# Nanobody variants against a DUF1934 domain-containing protein

The target was a DUF1934 domain-containing protein from Candidatus Borkfalkia ceftriaxoniphila.

Target sequence: MNDNRMKRVRVMLETRSDGGGETLDGKGGYEFRKSGSRLYFTADGASFELLTGNDLRIVRKGEVSYELRFCVGEPTECFIETPYGNIHAAVRTDSMQINCSPSHAEINVEYTLGIGGGSSAHSMRFAVLPYFNK

Starting nanobody, numbered sequentially along the chain: QVQLQESGGGLVQPGGSLRLSCAASGSISSDTIMGWYRQAPGKQRELVAAITSSGSTNYADSVKGRFTISRDNAKNTVYLQMNSLKPEDTAVYYCTALGIPGIRLYWGQGTQVTVSS

Predicted complex (target, then binder):
Amino acid sequence: MNDNRMKRVRVMLETRSDGGGETLDGKGGYEFRKSGSRLYFTADGASFELLTGNDLRIVRKGEVSYELRFCVGEPTECFIETPYGNIHAAVRTDSMQINCSPSHAEINVEYTLGIGGGSSAHSMRFAVLPYFNK
Amino acid sequence: QVQLQESGGGLVQPGGSLRLSCAASGSISSDTIMGWYRQAPGKQRELVAAITSSGSTNYADSVKGRFTISRDNAKNTVYLQMNSLKPEDTAVYYCTALGIPGIRLYWGQGTQVTVSS
């Protein structure tokens, strides 16, 4: 039963690409489950939801919205909703490390994103932090 | 972070032309999409044109054949050539970039274009 309890957390999101990187700090909830965990947070005017399991799903909703599905060895597709319209992206999962427990989560994914004939390498790291300052 | 600086707006008579420029500063990934939005008074922002780093373009139907978007990847600069301007084109024009990392959208401050006799 405690596996399904939502815990209030801070979340650090580090993103990187060939153009550099950035770090976002947000607040949300973390719910550990043996079959897969859920992490939800808001940062930079957007909401994020992560679902771990056999694959990793990351849903962003905001000015730019998408659902990324990561599965090593299986190409996937992403339809990115933007003010420019919908943009089709091919996704190749290069590596994925998911370390989740009742009290801790760290999720790392490296992937290649293909848009309009070009491609680039990307990474995302999500780290659950204590909800308040120590 | 990406910062966008527009230039080239102004007042022009119907049928005239303007060329807008937007320079991006900071790190731009190889798959950044740049473009232009506009907002007329009392209206929602609308897409005008977008261009990928490989040169693929997308235009709003209302500007096809009159506006041309182009890009200089070495200068991280996007241009909008606006020909055969109509009073309906009057708006604030915003440079945009769909930035990677993070798959987020960056906006310039906007430049006013006024088409009036």

Every structure and binding outcome described here was predicted by computation, and none was measured.

## Ile28Gly

The binder's Ile28, in CDR1, only grazed target Gly19. Assuming the binder acquired Ile28Gly, the complex was predicted to be less stable. The variant could not be placed reliably on the target. So faint a contact hardly explained the result, although glycine may have loosened the loop.

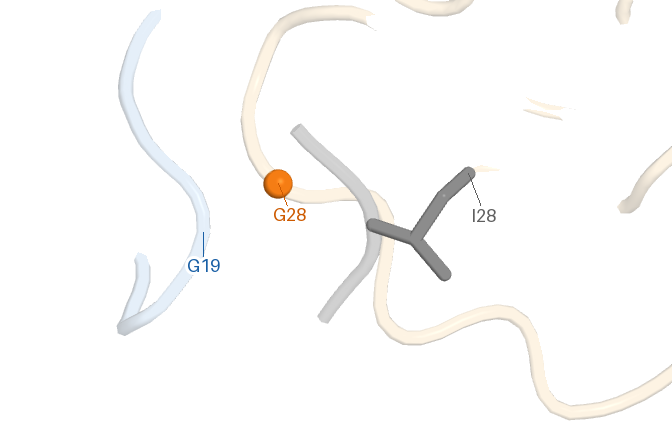
Ile28Gly near target Gly19, with the old side chain gray, the new one orange and target residues blue. These views use one predicted model apiece and draw its polar contacts as dashes; the discussion ignores those that don't recur across predictions.

## Pro101Arg

In CDR3, Pro101 lightly brushed target Thr15. Should the binder carry Pro101Arg, its affinity was expected to fall. No dependable binding arrangement emerged. Proline restricts the backbone, and a long, charged replacement may have unsettled the loop.

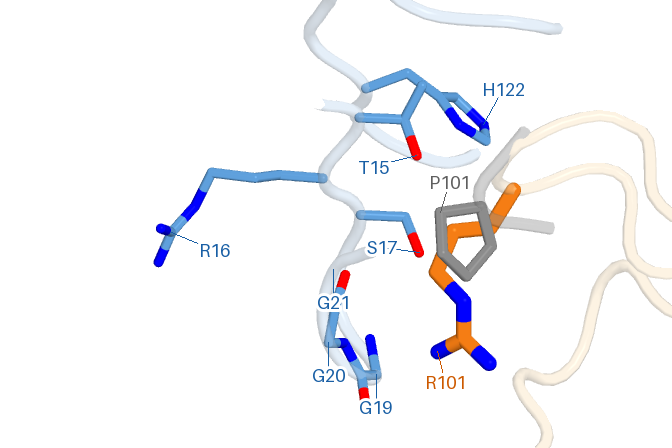
Pro101Arg with target Thr15, Ser17, Gly21 and His122.

## Asp31Thr, Gly102Asn and Arg104Lys

In CDR1, Asp31 hydrogen-bonded to target Ser120 but lay near the like charge of target Asp18. In CDR3, Gly102 skimmed target Tyr66, and Arg104 formed salt bridges with target Glu22 and Asp44. Versus the parent sequence, the variant with all three swaps was predicted to bind about equally well, and it was not kept.

Thr31 had no consistent partner, and the binder's Ser30 lost its hydrogen bond to target Asp18. Asn102 met target Thr15 and hydrogen-bonded to Glu22, while Lys104 kept the salt bridge to target Asp44. Gains and losses may have cancelled.

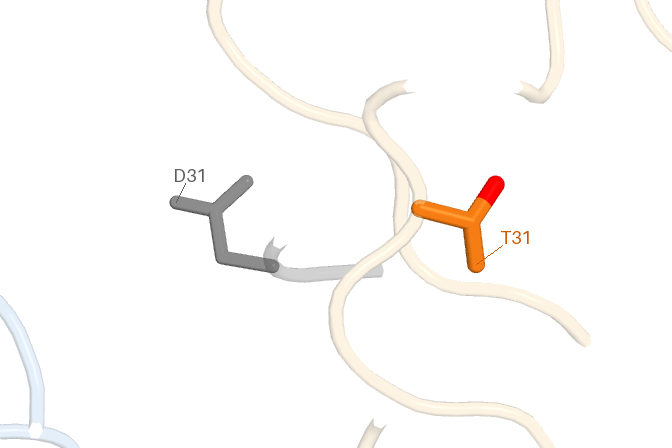
Asp31Thr, with the old binder laid onto the new pose and no target residue near enough to draw.

## Leu98Asn

Leu98, in CDR3, rested against target Val64, Thr82 and Tyr84. When Leu98Asn was assessed, predicted binding worsened. The model left the variant's position uncertain. Asparagine is close to leucine in size, so the likely cost was burying a polar amide against a largely nonpolar patch.

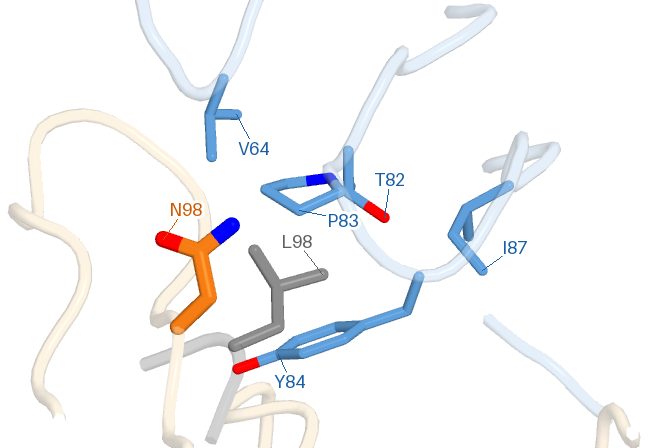
Leu98Asn with target Val64, Thr82, Pro83, Tyr84 and Ile87.

## Leu98Ile, Ile100Val and Arg104Thr

These CDR3 swaps replaced Leu98, on the same patch, Ile100, at the fringe of target Leu113, Ile115 and His122, and Arg104, paired with target Glu22 and Asp44. With all three applied, modelled binding was reduced. No trustworthy complex was obtained. Altered hydrophobic shape or the removal of the positive charge could have been responsible, but their effects could not be separated.

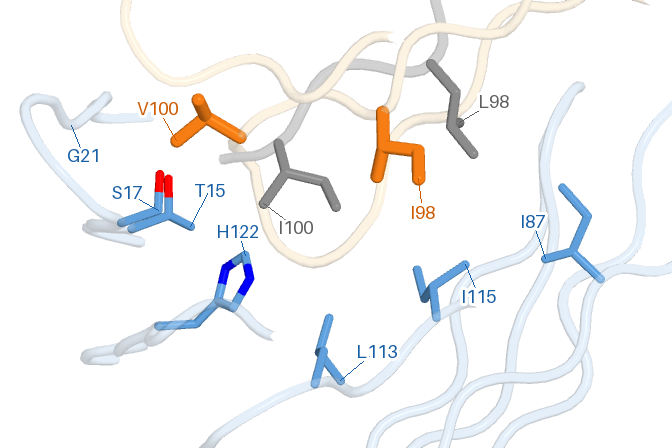
Ile100Val and Leu98Ile with target Ile87, Leu113, Ile115 and His122.

## Leu105Tyr

Leu105, in CDR3, lay against the target loop residues Glu63, Pro83 and Tyr84. Assuming the binder acquired Leu105Tyr, the computed complex was less stable. Its geometry was poorly determined. A rigid aromatic ring may have been too bulky for the space between these loops.

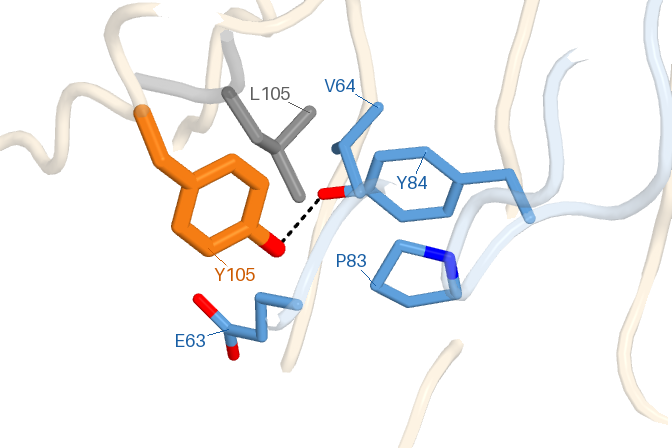
Leu105Tyr with target Glu63, Val64, Pro83 and Tyr84.

## Leu105Met

The next swap also replaced Leu105, beside target Glu63, Pro83 and Tyr84. Should the binder carry Leu105Met, its affinity was predicted to rise, and this variant became the parent sequence. Met105 stayed against target Pro83 and Tyr84 but no longer pressed on Glu63. Its flexible, unbranched chain probably fitted this surface more easily than leucine or tyrosine did.

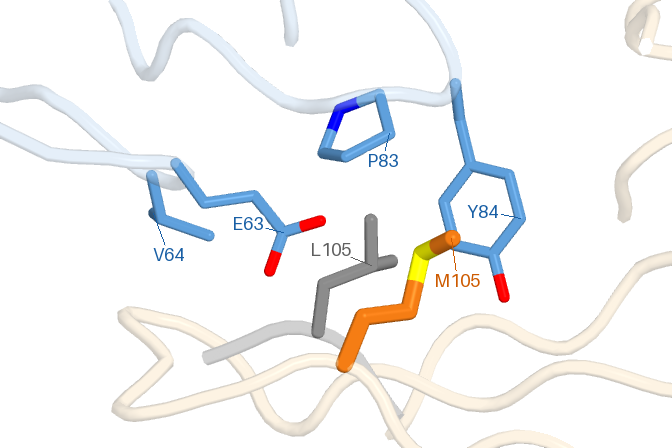
Leu105Met with target Glu63, Val64, Pro83 and Tyr84.

## Ile103Lys

In CDR3, Ile103 leaned on target Glu22 and Leu24, and its backbone hydrogen-bonded to target Arg60. Versus the parent sequence, Ile103Lys was predicted to bind better, and it was carried forward.

Lys103 made only glancing contact with target Thr15, Ser17, Gly20, Glu22 and Val64. However, the binder's Ile100 now nestled against target Ile80, and its Pro101 against target Leu113. The binder's Tyr37 lost contact with target Pro83, and its Tyr106 lost a hydrogen bond to target Glu22. The benefit may have come from reseating CDR3 on hydrophobic strands, helped by a positive charge near an acidic surface.

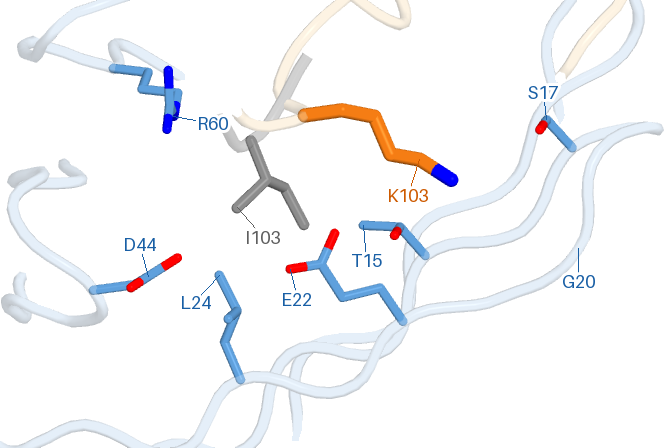
Ile103Lys with target Glu22, Leu24, Asp44 and Arg60.

## Leu98Trp

Leu98 still occupied the patch formed by target Val64, Thr82 and Tyr84. When Leu98Trp was assessed, predicted binding worsened sharply. The variant found no well-defined position. Tryptophan is hydrophobic, but its large indole ring probably overfilled a site suited to leucine.

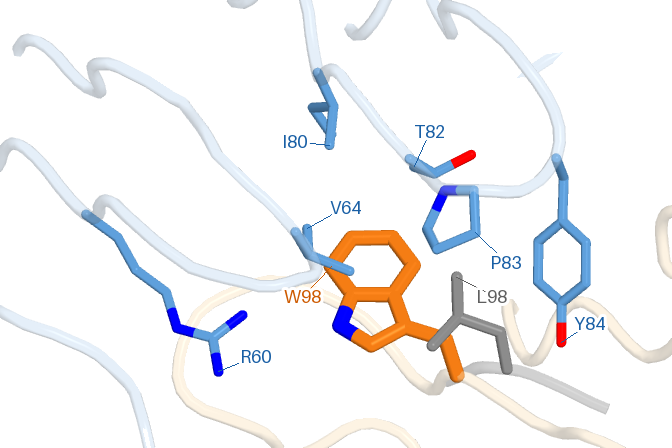
Leu98Trp with target Val64, Ile80, Thr82 and Tyr84.

## Leu98Trp, Gly99Gln and Lys103Ile

Within CDR3, Leu98 contacted target Val64, Thr82 and Tyr84, Gly99 had no regular partner, and Lys103 lay loosely near target Glu22 and its surroundings. With the three swaps applied, modelled binding was greatly reduced.

Trp98 lay against target Val64 and Ile80, away from Tyr84, and the binder's Ile100 lost its contact with target Ile80. Gln99 hydrogen-bonded to target Glu22, while Ile103 spread over target Leu13, Thr15 and Glu22 to Leu24. These new contacts apparently did not compensate for tryptophan, which had been costly even alone.

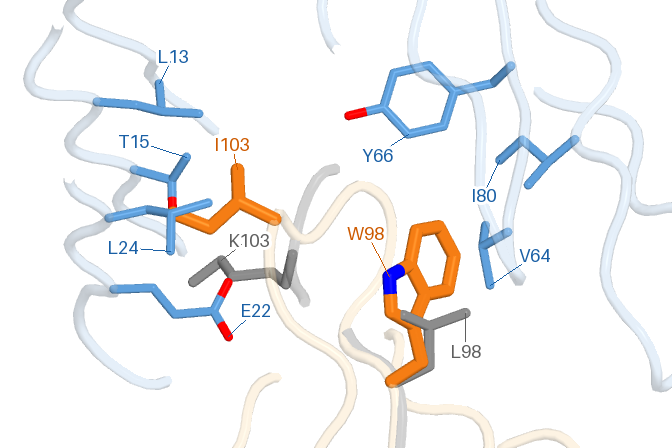
Lys103Ile and Leu98Trp with target Glu22, Leu24, Val64 and Ile80, the old binder laid onto the new pose.

## Ser29Thr, Thr32Gln and Arg104Tyr

In CDR1, Ser29 brushed target Ser17 to Gly19, and Thr32 had no lasting contact. In CDR3, Arg104 retained its salt bridge with target Asp44. Assuming the binder acquired all three swaps, the complex was predicted to be more stable, and the variant became the parent sequence.

Thr29 had no persistent partner and Gln32 just reached target Gly19, but Tyr104 lay across target Gly19, Gly20 and Gly21. Glycines expose their backbone, offering a flat surface to an aromatic ring. The binder's Ser30, Asp31 and Ile100 gained contacts with target Gly118, His122 and Val64, respectively, while hydrogen bonds to target Asp18 and Ser120 disappeared. Tyrosine was a plausible contributor, although no variant isolated it.

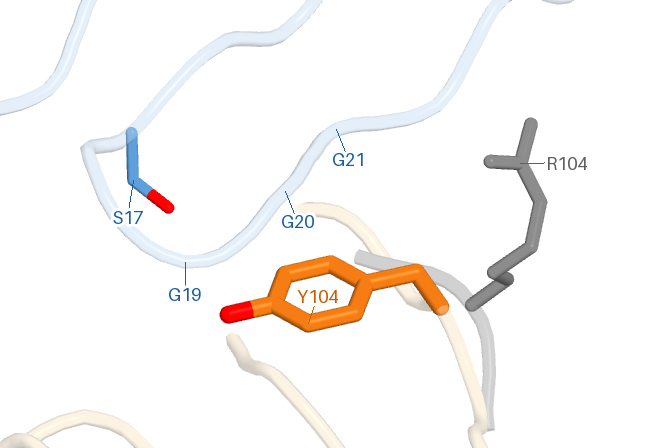
Arg104Tyr with target Ser17, Gly19, Gly20 and Gly21, the old binder laid onto the new pose.

## Leu98Trp in the updated parent sequence

Leu98 now sat against target Thr82 and Tyr84. Should this binder carry Leu98Trp, its affinity was expected to fall steeply. Again the model could not settle on an arrangement, suggesting that the intervening swaps had made no room for indole.

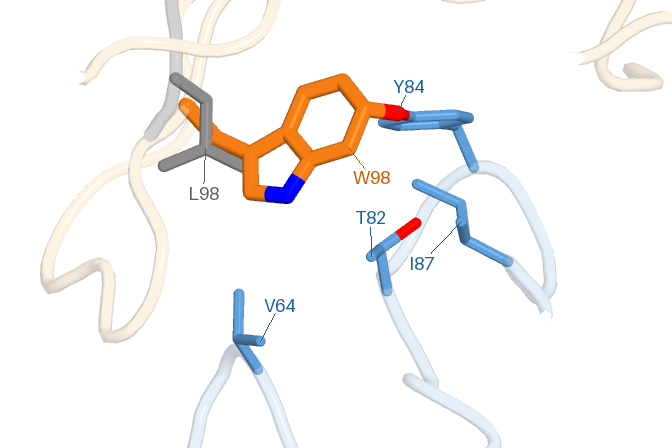
Leu98Trp with target Val64, Thr82, Tyr84 and Ile87.

## Tyr106Val

Tyr106, in CDR3, hydrogen-bonded to the backbone of target Gly19. Versus the parent sequence, Tyr106Val was predicted to bind about equally well, and it was not adopted. Val106 made no sustained contact, so the hydrogen bond seemed to contribute little, perhaps because water could replace it.

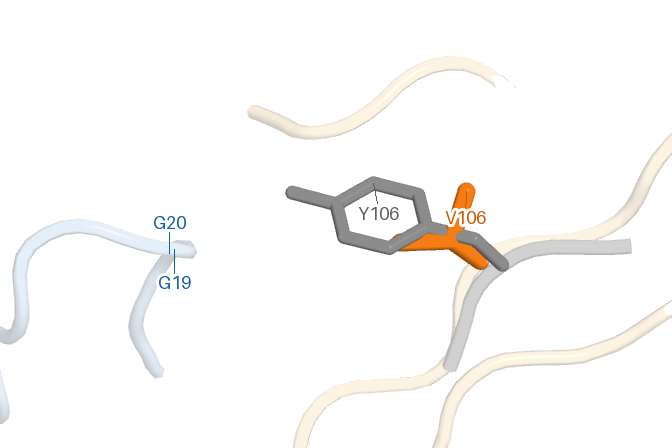
Tyr106Val with target Gly19 and Gly20.

## Ser30Ala, Gly102Asn and Tyr106Lys

The binder's Ser30 rested on target Gly118, its Gly102 skimmed target Thr15, Glu22 and Arg60, and its Tyr106 bonded to target Gly19. When the three swaps were assessed together, predicted binding worsened.

Ala30 met target Gly118 and Ser119, and Lys106 only grazed target Gly19. Asn102 fitted against target Thr15, Tyr66 and Met124 and hydrogen-bonded to Arg60 and Tyr66. Meanwhile, the binder's Pro101 reached target Ile80 but lost its backbone bond to Arg60. Its Ile100 left target Val64, and its Asp31 lost a hydrogen bond to target His122. These disturbances may have outweighed the gains, though no single swap could be blamed.

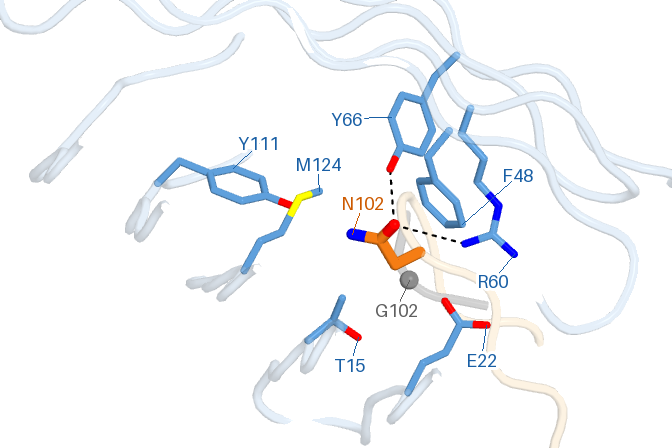
Gly102Asn with target Thr15, Arg60, Tyr66 and Met124.

## Asn58Pro, Gly99Gln and Lys103Ile

Asn58, in CDR2, lightly met target Pro83 to Gly85, and the binder's Gly99 had no fixed partner. Lys103 by now formed a salt bridge with target Glu63, leaned on Val64 and made a backbone hydrogen bond to Glu22. With these swaps applied, modelled binding was greatly reduced. No credible placement emerged. Losing the salt bridge was one possible cause, and backbone strain from proline or from replacing glycine was another.

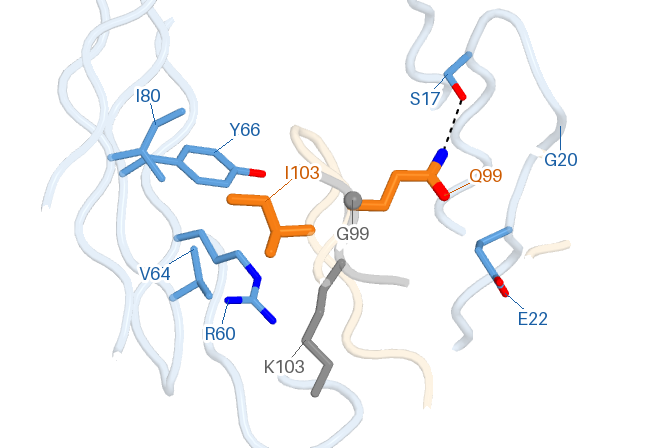
Lys103Ile and Gly99Gln with target Glu22, Arg60, Val64 and Tyr66.

## Gly99Gln, Pro101Gly and Lys103Ile

In CDR3, Gly99 lacked a partner and Lys103 paired with target Glu63. Between them, Pro101 lay against target Tyr66 and Leu113, its backbone bonded to Arg60. Assuming the binder acquired all three swaps, the computed complex was far less stable.

The binder shifted, and CDR1 lost contacts with target Gly118, Ser120 and His122, although other hydrogen bonds formed to the backbone of target Pro83 and Tyr84. Gln99 and Gly101 made only faint contacts, and Ile103 moved to the strands bearing target Leu13 and Leu24. Removing both the proline and the lysine probably undid the seating of CDR3.

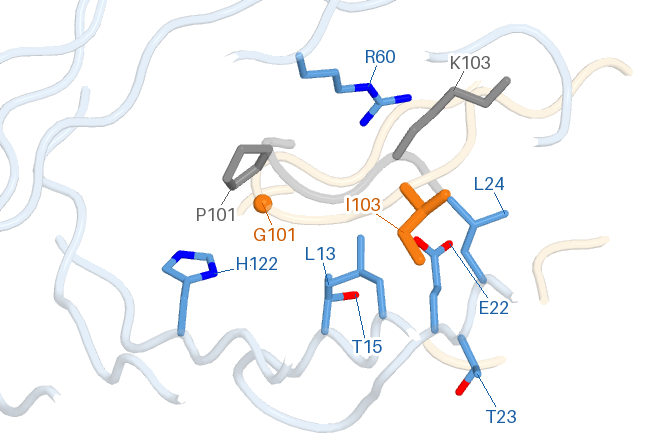
Lys103Ile and Pro101Gly with target Leu13, Thr15, Glu22, Leu24 and Arg60.

## Ile33Val, Leu98Trp and Lys103Ile

The binder's Ile33 and Leu98 both contacted target Thr82 and Tyr84, with Ile33 also reaching target Ile87. Lys103 held its salt bridge to target Glu63. Should the binder carry these swaps, its affinity was predicted to fall steeply. Its position was unresolved. Leu98Trp alone had produced a comparable decline, so little could be inferred about valine.

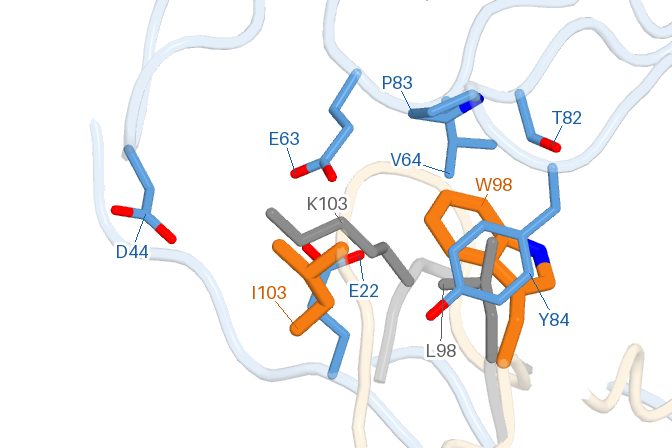
Lys103Ile and Leu98Trp with target Glu63, Val64, Thr82 and Tyr84, the variant laid onto the earlier design's pose.

## Ser30Tyr, Ser54Lys and Tyr106Gly

The binder's Ser30 lay against target Gly118, its Ser54, in CDR2, brushed target Gly116, and its Tyr106 bonded to target Gly19. Versus the parent sequence, this variant was predicted to bind far worse. The model gave no reliable complex. Larger side chains may have crowded the target's glycine-rich turn, or glycine may have loosened CDR3, but the causes were not separable.

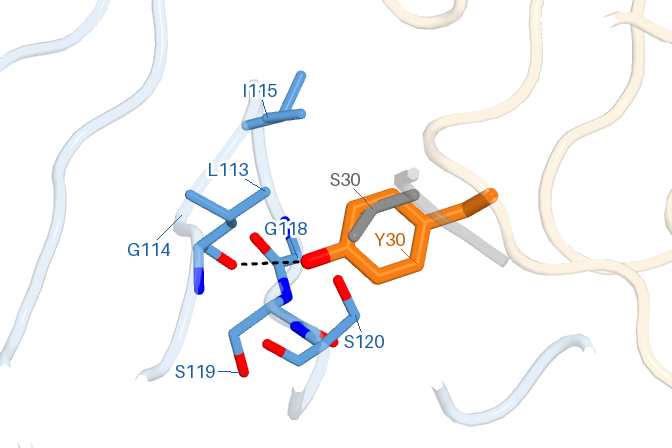
Ser30Tyr with target Ile115, Gly118, Ser119 and Ser120.

## The resulting design

The best design combined Leu105Met, Ile103Lys, Ser29Thr, Thr32Gln and Arg104Tyr. It was predicted to bind far better than the starting nanobody, with moderate confidence in the modelled interface.

Final sequence: QVQLQESGGGLVQPGGSLRLSCAASGSITSDQIMGWYRQAPGKQRELVAAITSSGSTNYADSVKGRFTISRDNAKNTVYLQMNSLKPEDTAVYYCTALGIPGKYMYWGQGTQVTVSS

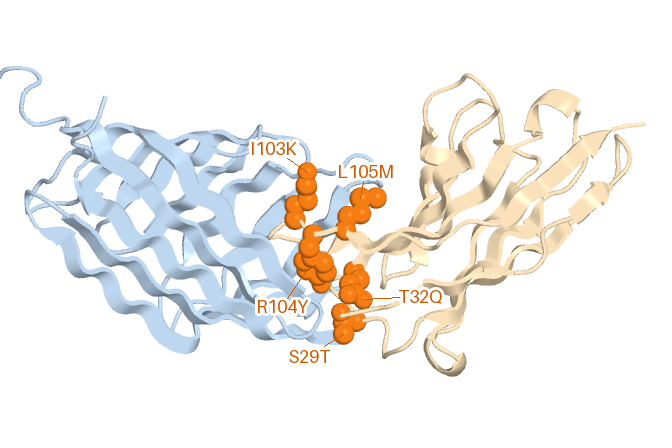
The whole final complex, with the target pale blue, the binder pale orange and side chains that differ from the start as orange spheres.

## What the predictions favored

The interface centered on target Tyr84, which was surrounded by the binder's Ile33, Tyr37, Leu47, Ala50, Leu98 and Met105 and hydrogen-bonded to its Thr96. Here the predictions favored nonpolar side chains of moderate size, with leucine at binder position 98 and flexible methionine at 105.

Elsewhere in CDR3, the preferred design placed Ile100 against target Val64, Ile80 and Ile87, and a rigid Pro101 against target Tyr66 and Leu113. It had a positive Lys103 near target Glu63 and an aromatic Tyr104 over target Gly19 to Gly21, although the tyrosine was only tested alongside other swaps. The binder's Tyr106 could give way to valine at little predicted cost.

The predictions argued against asparagine and especially tryptophan at binder position 98, tyrosine at 105, arginine at 101 and glycine at 28. Every combination that restored isoleucine at 103 also fared far worse. Added contacts were not enough when they came at the expense of the modelled fit of CDR3.